# Nanobody replacements against the PpiC domain of PpiD

The target is the PpiC domain of PpiD, a periplasmic chaperone from Haemophilus ducreyi.

Target sequence: KGETHLAHIQLANEEKAKQVAEALKQGTDFAMLANDTSTDSLSAQQGGDLGWTKAGIFPEIFEQTANALAINEVSEPVKVDNNYHIIKVLD

Its site combines helical residues (E15, K16, Q19, V20, A23, Q26, M32, L33 and N35 to T37) with loop residues (N13 and G27 to D29). The binder is a 123-residue nanobody, numbered sequentially rather than by an antibody scheme.

Starting nanobody: QVQLQESGGGLVQAGSSLRLACAATGSILSIYFVGWYRQAPGKQRGMVAIITPKGRIDYADSVKGRFTISRDNAKNTVYLQMNSLKPEDTATYYCHAFRVGDEDEDEDDDNYWGQGTQVTVSS

Computed backbone of the complex, before any changes:
């Protein structure tokens, strides 16, 4: 209970995040985009996979965004601190 | 500044093959996500095949096993080999190149589309 399997793509600016979001909408694989574009180098090598996480680990806006997603749903870009994130619930 | 030129489309019978080419000037395609996208009348444009700078490849489920994307760096060209064509493959096919750099903040961003080439598959 309370654990969510999440992934994300972290990007440095809004324009890049919108381009990646558009590629996702057009069918490009999330893990491929994360591997090649995410600035979070640790998760990027794992296709954006953040593992199973409990509430309270991430900044509030990140968690609110993730909590609104269905399994396999991908968020619009959201600003978290000085970066933009595209979030996916894996399970 | 990047220009993409598609070629290879046409009208063919079902079961035929075609090879599309997307040749670029102005930059090296190997640093871009390069893909083929298609749009039929009344439908949304959708990805058909994509190749990443790192060489990873993905296909839409509807074309797996029939279409093959490849890149020839010496010719700065990306190809789409389309075998076993079906009437539902009828569409305008577009070459698309985009690049997401994490170090350069230039807003004149690297997102380029070709003019499209028509593929029509008759029964």
């Amino acid at each position: 209970k309370g654990e969510t399997h999440l992934a994300h793509i972290q990007l440095a600016n809004e324009e890049k995040a919108k381009q990646v979001a558009e590629a996702l909408k057009q069918g490009t694989d999330f893990a491929m985009l994360a591997n090649d574009t995410s600035t979070d180098s640790l998760s990027a090598q794992q296709g954006g996979d953040l593992g199973w996480t409990k509430a309270g680990i991430f900044p509030e806006i990140f968690e609110q965004t993730a909590n609104a997603l269905a399994i396999n749903e991908v968020s619009e870009p959201v600003k978290v601190d000085n970066n933009y994130h595209i979030i996916k619930v894996l399970d | 500044q990047v220009q993409l030129q598609e070629s290879g489309g046409g009208l063919v019978q079902a079961g035929s093959s075609l090879r599309l080419a997307c040749a670029a000037t102005g930059s090296i395609l190997s640093i871009y996500f390069v893909g083929w996208y298609r749009q039929a009348p009344g439908k949304q444009r959708g990805m058909v095949a994509i190749i990443t700078p790192k060489g990873r490849i993905d296909y839409a489920d509807s074309v797996k096993g029939r279409f093959t994307i490849s890149r020839d760096n010496a010719k700065n060209t990306v190809y789409l080999q389309m075998n076993s064509l079906k009437p539902e493959d009828t569409a305008t096919y577009y070459c698309h190149a985009f690049r997401v750099g994490d170090e350069d903040e230039d807003e004149d961003d690297d997102n380029y589309w070709g003019q499209g080439t028509q593929v029509t598959v008759s029964s």

Nothing here is measured in a laboratory: the structures and the effect of every replacement are computed. Each mutant is compared with the parent, the best design so far. The starting nanobody cannot be placed reliably on the target.

## T52->S

With T52->S in CDR2, the mutant ranks higher and becomes the parent. A credible complex now appears, in which S52 rests against target M32 and hydrogen-bonds to target D36. Serine keeps threonine's hydroxyl but lacks its methyl group, which suggests that space here is tight.

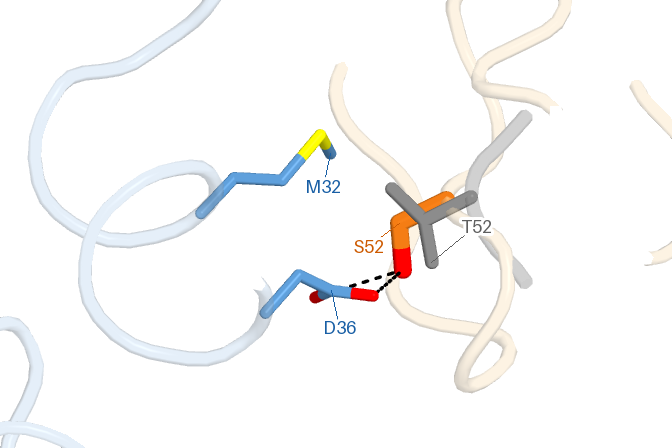
T52->S beside target M32 and D36, with the old side chain gray, the new one orange and target residues blue. The close-ups each come from a single predicted structure, whose polar contacts are dashed; a bond that most other predictions lack is treated as absent in the text.

## K54->Q

The CDR2 replacement K54->Q weakens the modelled interaction and is dropped. Glutamine keeps lysine's packing and main-chain hydrogen bond with target D36, but not its bond to the backbone of target N35. Binder R56 also trades a hydrogen bond to N35 for a salt bridge with D36. Lysine's reach or positive charge may suit this acidic neighbourhood.

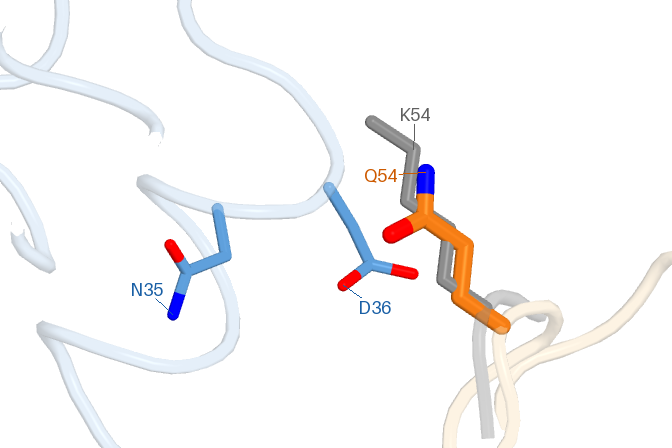
K54->Q with target N35 and D36.

## V100->L

V100->L in CDR3 leaves the ranking about the same, so valine stays. Leucine retains valine's packing against target K16, V20 and T37 and also reaches Q19. The extra contact brings no evident benefit.

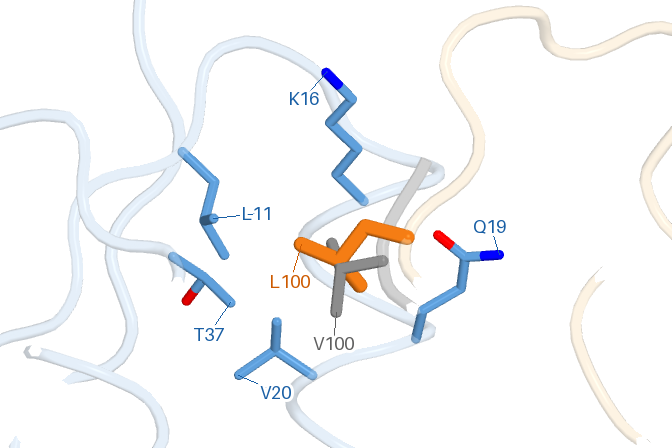
V100->L among target L11, K16, Q19, V20 and T37.

## S52->H, K54->H and D58->G

Combining S52->H, K54->H and D58->G in CDR2 gives a mutant that ranks far lower and is discarded. No reliable complex remains. In the parent, S52 and K54 both hydrogen-bond to target D36, while D58 lies near the similarly charged target D29. Histidine may crowd position 52, but the three effects cannot be separated.

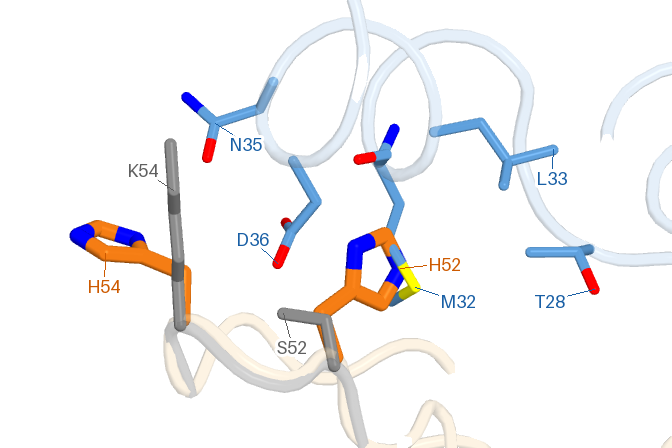
S52->H and K54->H laid onto the parent's pose, with target T28, M32, L33, N35 and D36.

## D58->E

The D58->E mutant is predicted to bind more weakly, and the parent stands. Glutamate, like aspartate, puts a negative charge close to target D29. Lengthening the side chain evidently does not relieve the likely repulsion.

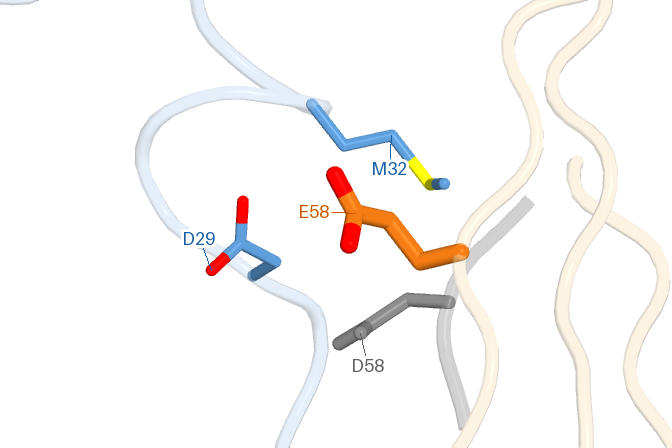
D58->E near target D29 and M32.

## P53->Y

P53->Y in CDR2 underperforms in silico and is not kept. Proline only grazes target D36, whereas tyrosine packs against it and hydrogen-bonds to its backbone. Binder Y37 and M47 also gain contacts with target Q26 and G27, respectively. However, binder K54 loses its hydrogen bonds to target N35 and D36, so proline may matter for holding the loop in shape.

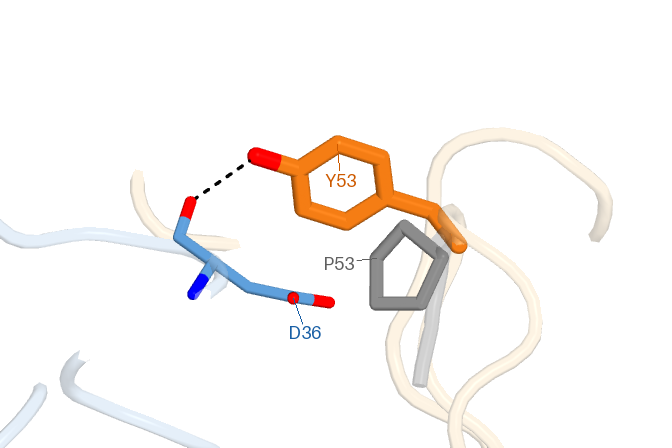
P53->Y beside target D36.

## E103->N

After E103->N in CDR3, the modelled interaction is essentially unchanged, and glutamate is retained. A glancing contact with target E15 gives way to one with target K16, and binder M47 meets target G27. Position 103 appears peripheral.

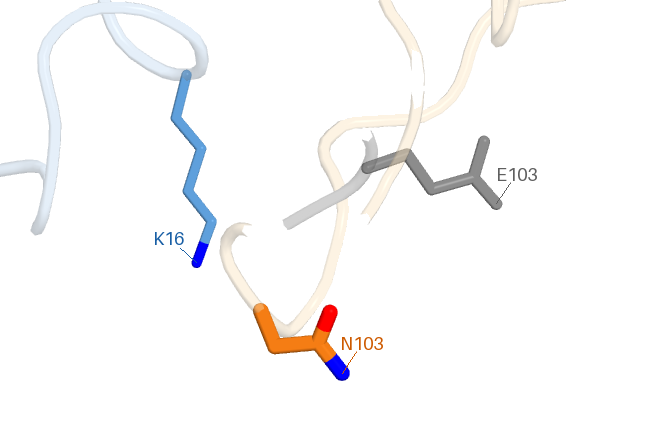
E103->N near target K16, with the parent laid onto the mutant's pose.

## F33->E

Making F33->E in CDR1 greatly weakens the modelled interaction, so the mutant is rejected. The parent's phenylalanine lies against target M32, L33, D36 and T37, but with glutamate no convincing pose is found. A carboxylate is probably a poor match for this partly hydrophobic patch with an acid of its own.

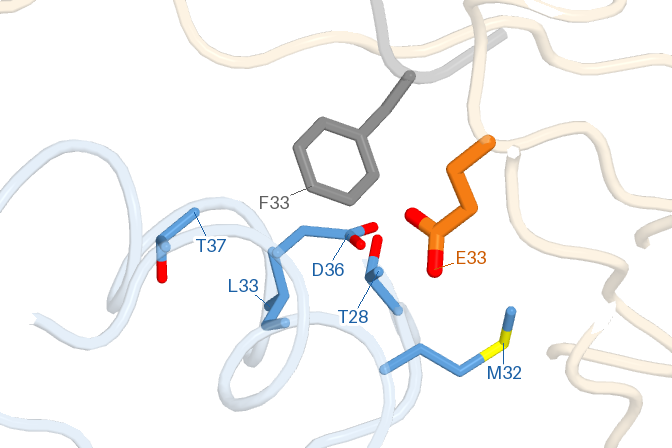
F33->E with target T28, M32, L33, D36 and T37.

## F33->M

F33->M also ranks far lower and is set aside. Again the complex cannot be modelled with confidence. Methionine is nonpolar, so hydrophobicity alone seems insufficient; the patch probably needs the broad, rigid face of an aromatic ring.

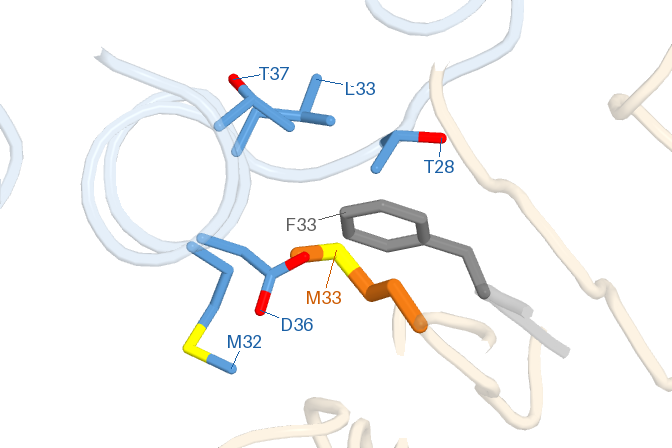
F33->M with target T28, M32, L33, D36 and T37.

## S52->H, D102->Y and D110->Y

With S52->H in CDR2 and D102->Y and D110->Y in CDR3, predicted binding is much weaker, and none is kept. The mutant has no dependable pose. It replaces the serine that bonds to target D36, along with D102, which forms a salt bridge with target K16, and D110, which hydrogen-bonds to target Q19. Both S52->H mutants fare badly, although neither isolates that replacement.

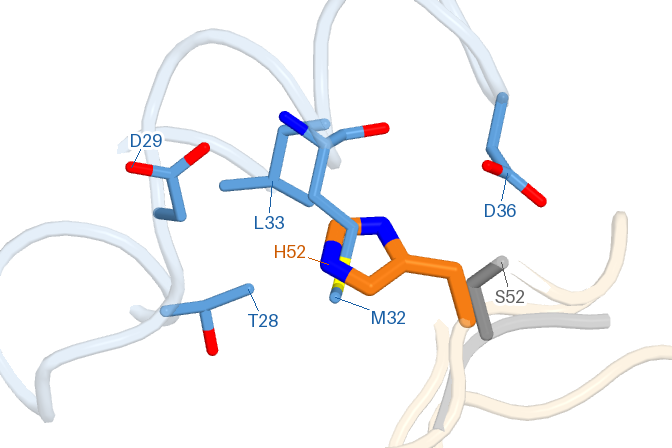
S52->H laid onto the parent's pose, with target T28, D29, M32, L33 and D36.

## D58->Q

D58->Q outperforms the parent in silico and takes its place. Where aspartate set one negative charge against another, glutamine packs against target T28 and D29 and hydrogen-bonds to the backbone of G27 and D29. Elsewhere, binder G101 gains a main-chain bond to target K16, and binder R56 leaves target M32. Since the similarly sized glutamate ranks lower, the benefit probably comes from a neutral amide that can donate hydrogen bonds.

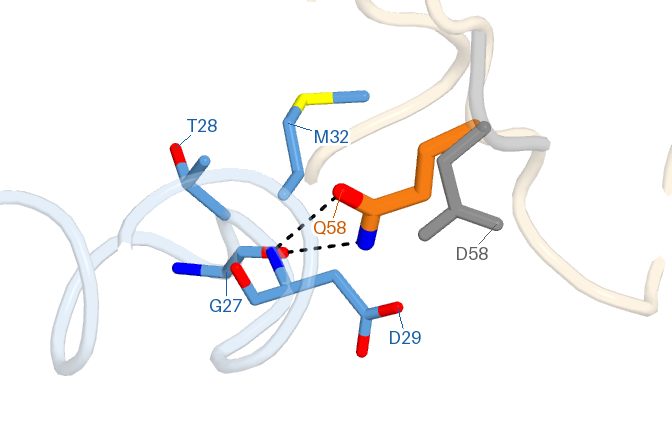
D58->Q with target G27, T28, D29 and M32.

## K54->R

K54->R makes no appreciable difference to predicted binding, so lysine remains. Arginine reproduces its contacts with target N35 and D36, while the main-chain bond of binder G101 shifts from target K16 to Q19. Alongside the glutamine result, this suggests that a long, basic side chain suits position 54.

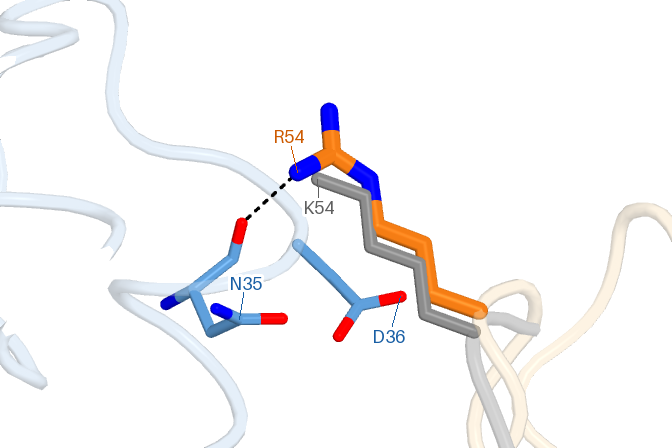
K54->R with target N35 and D36.

## I50->F

The CDR2 mutant I50->F underperforms severely in silico and is abandoned. Isoleucine packs against target T28, whereas phenylalanine yields no trustworthy complex. The ring may be too bulky for the space.

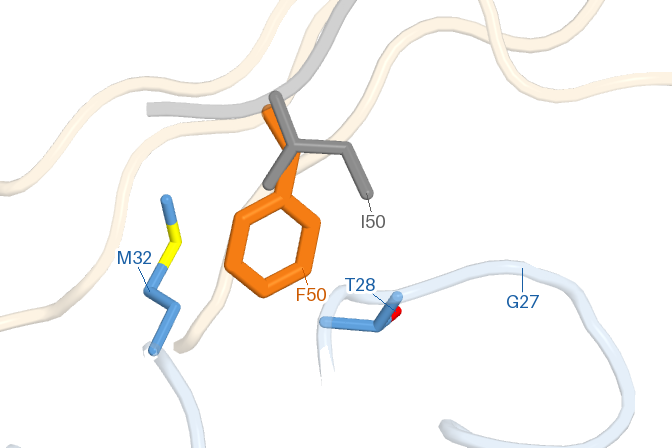
I50->F with target G27, T28 and M32.

## I57->L

I57->L in CDR2 strengthens the modelled interaction and is carried forward. Both side chains merely brush target M32, so their contacts do not explain the gain.

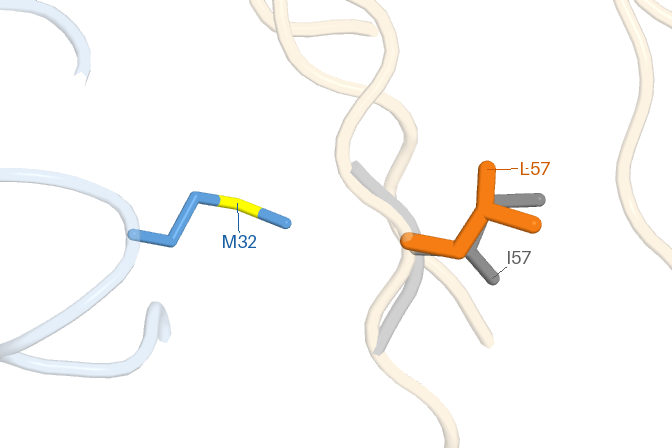
I57->L near target M32.

## V100->I

The V100->I mutant ranks about level with the parent, which is retained. Like leucine, isoleucine adds target Q19 to the contacts with K16, V20 and T37, although binder F98 loses its packing against target L33. All three branched aliphatic residues appear acceptable here.

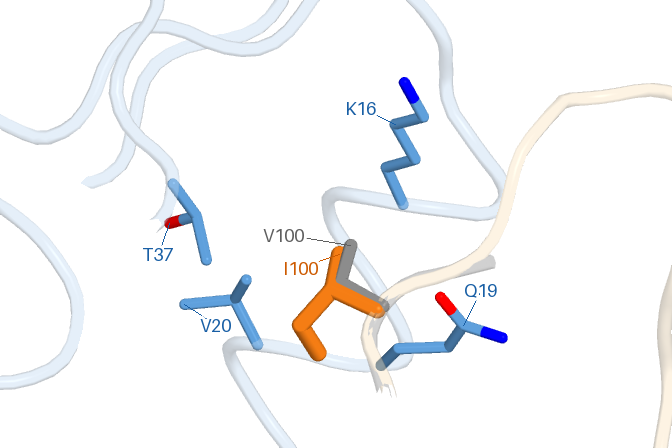
V100->I among target K16, Q19, V20 and T37.

## F98->H, G101->A and E103->S

Together, the CDR3 replacements F98->H, G101->A and E103->S rank lower and are dropped. Histidine keeps phenylalanine's contact with target A23 but exchanges L33 for T28. Alanine preserves the main-chain bond to target Q19, and serine gives up a marginal contact with target K16.

Binder I50 loses target M32, while binder F33, Y37 and D102 gain contacts with target T28, Q26 and K16, respectively. Poorer hydrophobic packing could explain the decline, but no single replacement can be blamed.

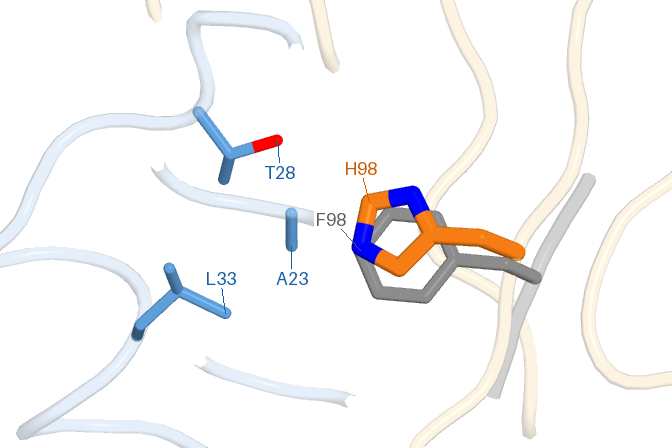
F98->H with target A23, T28 and L33.

## R56->S, V100->I and D110->L

A mutant carrying R56->S in CDR2, with V100->I and D110->L in CDR3, is predicted to bind more tightly and becomes the parent. S56 packs against target M32, replacing arginine's hydrogen bond and packing with target N35. I100 gains target Q19 and loses T37, while position 110 only skims Q19 before and after. Binder D102 regains its salt bridge with target K16.

V100->I alone has little effect, so the gain probably involves the other replacements, individually or in combination.

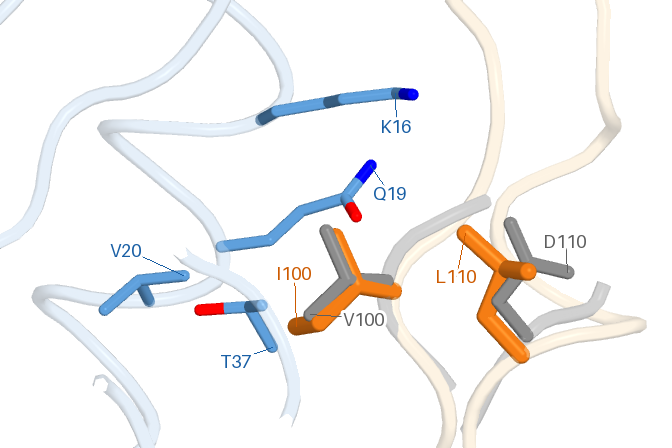
V100->I and D110->L with target K16, Q19, V20 and T37.

## F33->W, S56->D and Q58->H

The modelled interaction gets weaker with F33->W, S56->D and Q58->H, and the parent is kept. Tryptophan gains a hydrogen bond to target D36 but loses L33. Aspartate gives up serine's contact with target M32, and histidine meets M32 in place of glutamine's network along target G27 to D29.

Binder S52 loses both its partners and binder I50 leaves target T28, although binder Y37 and M47 reach T28 and L110 settles against target Q19. The lost CDR2 hydrogen bonds are a plausible cause, but the replacements are not tested separately.

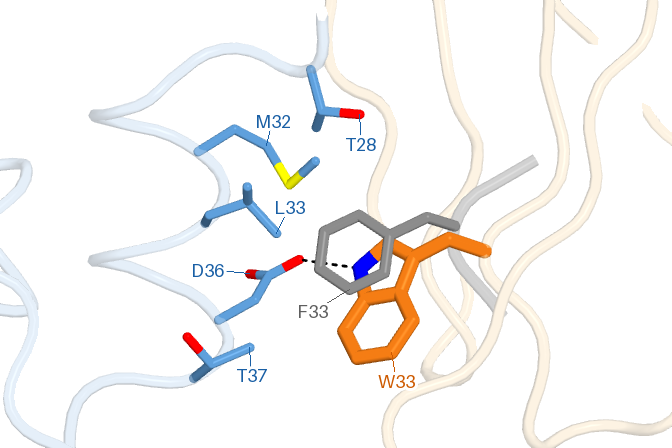
F33->W with target T28, M32, L33, D36 and T37.

## E103->R

Reversing a charge with E103->R leaves predicted binding much as it is, so glutamate stays. In this parent it packs against target N13 and E15, whereas arginine makes only fleeting contact with E15. Charge seems to matter little at this position.

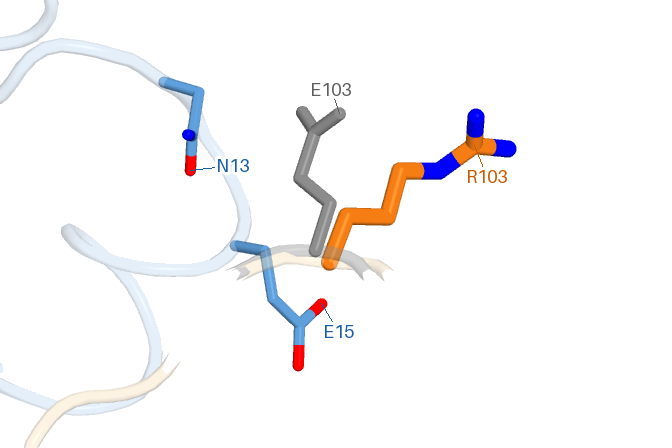
E103->R near target N13 and E15.

## The resulting design

The best design carries T52->S, R56->S, I57->L, D58->Q, V100->I and D110->L. It ranks far higher than the starting nanobody, and its interface is predicted with confidence.

Final nanobody: QVQLQESGGGLVQAGSSLRLACAATGSILSIYFVGWYRQAPGKQRGMVAIISPKGSLQYADSVKGRFTISRDNAKNTVYLQMNSLKPEDTATYYCHAFRIGDEDEDEDDLNYWGQGTQVTVSS

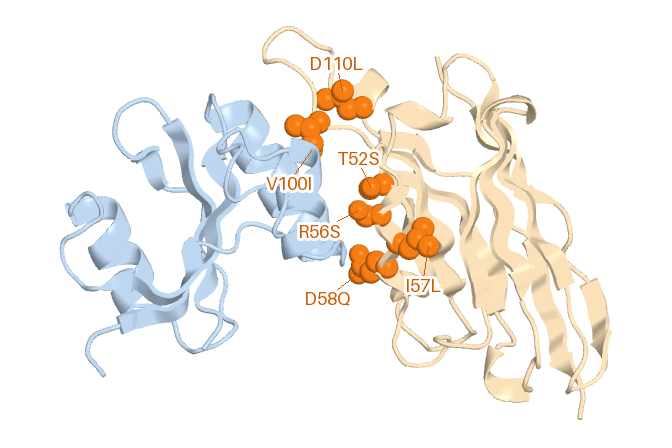
The final complex, with the target pale blue, the nanobody pale orange and side chains that differ from the start as orange spheres.

## What this target wants from a binder

The predictions favor a hydrophobic centre, with binder F33 against target M32, L33, D36 and T37, binder I50 against T28 and M32, and binder F98 against A23, T28 and L33. In CDR2, they favor a small hydroxyl at 52 facing target D36, proline at 53, lysine or arginine at 54, and neutral glutamine at 58 along the target's G27 to D29 loop. Leucine is preferred at 57 for unclear reasons, while S56 and L110 are supported only in combination.

In CDR3, a branched aliphatic residue at 100 covers target K16 and V20. Binder G101 bonds to target Q19 through its backbone, D102 pairs with target K16, and position 103 tolerates varied charge.

The predictions argue against removing the aromatic ring at 33, placing bulky rings at 50, 53 and probably 52, or setting an acid opposite target D29. Extra contacts are not enough, particularly when they come at the cost of the CDR2 hydrogen bonds.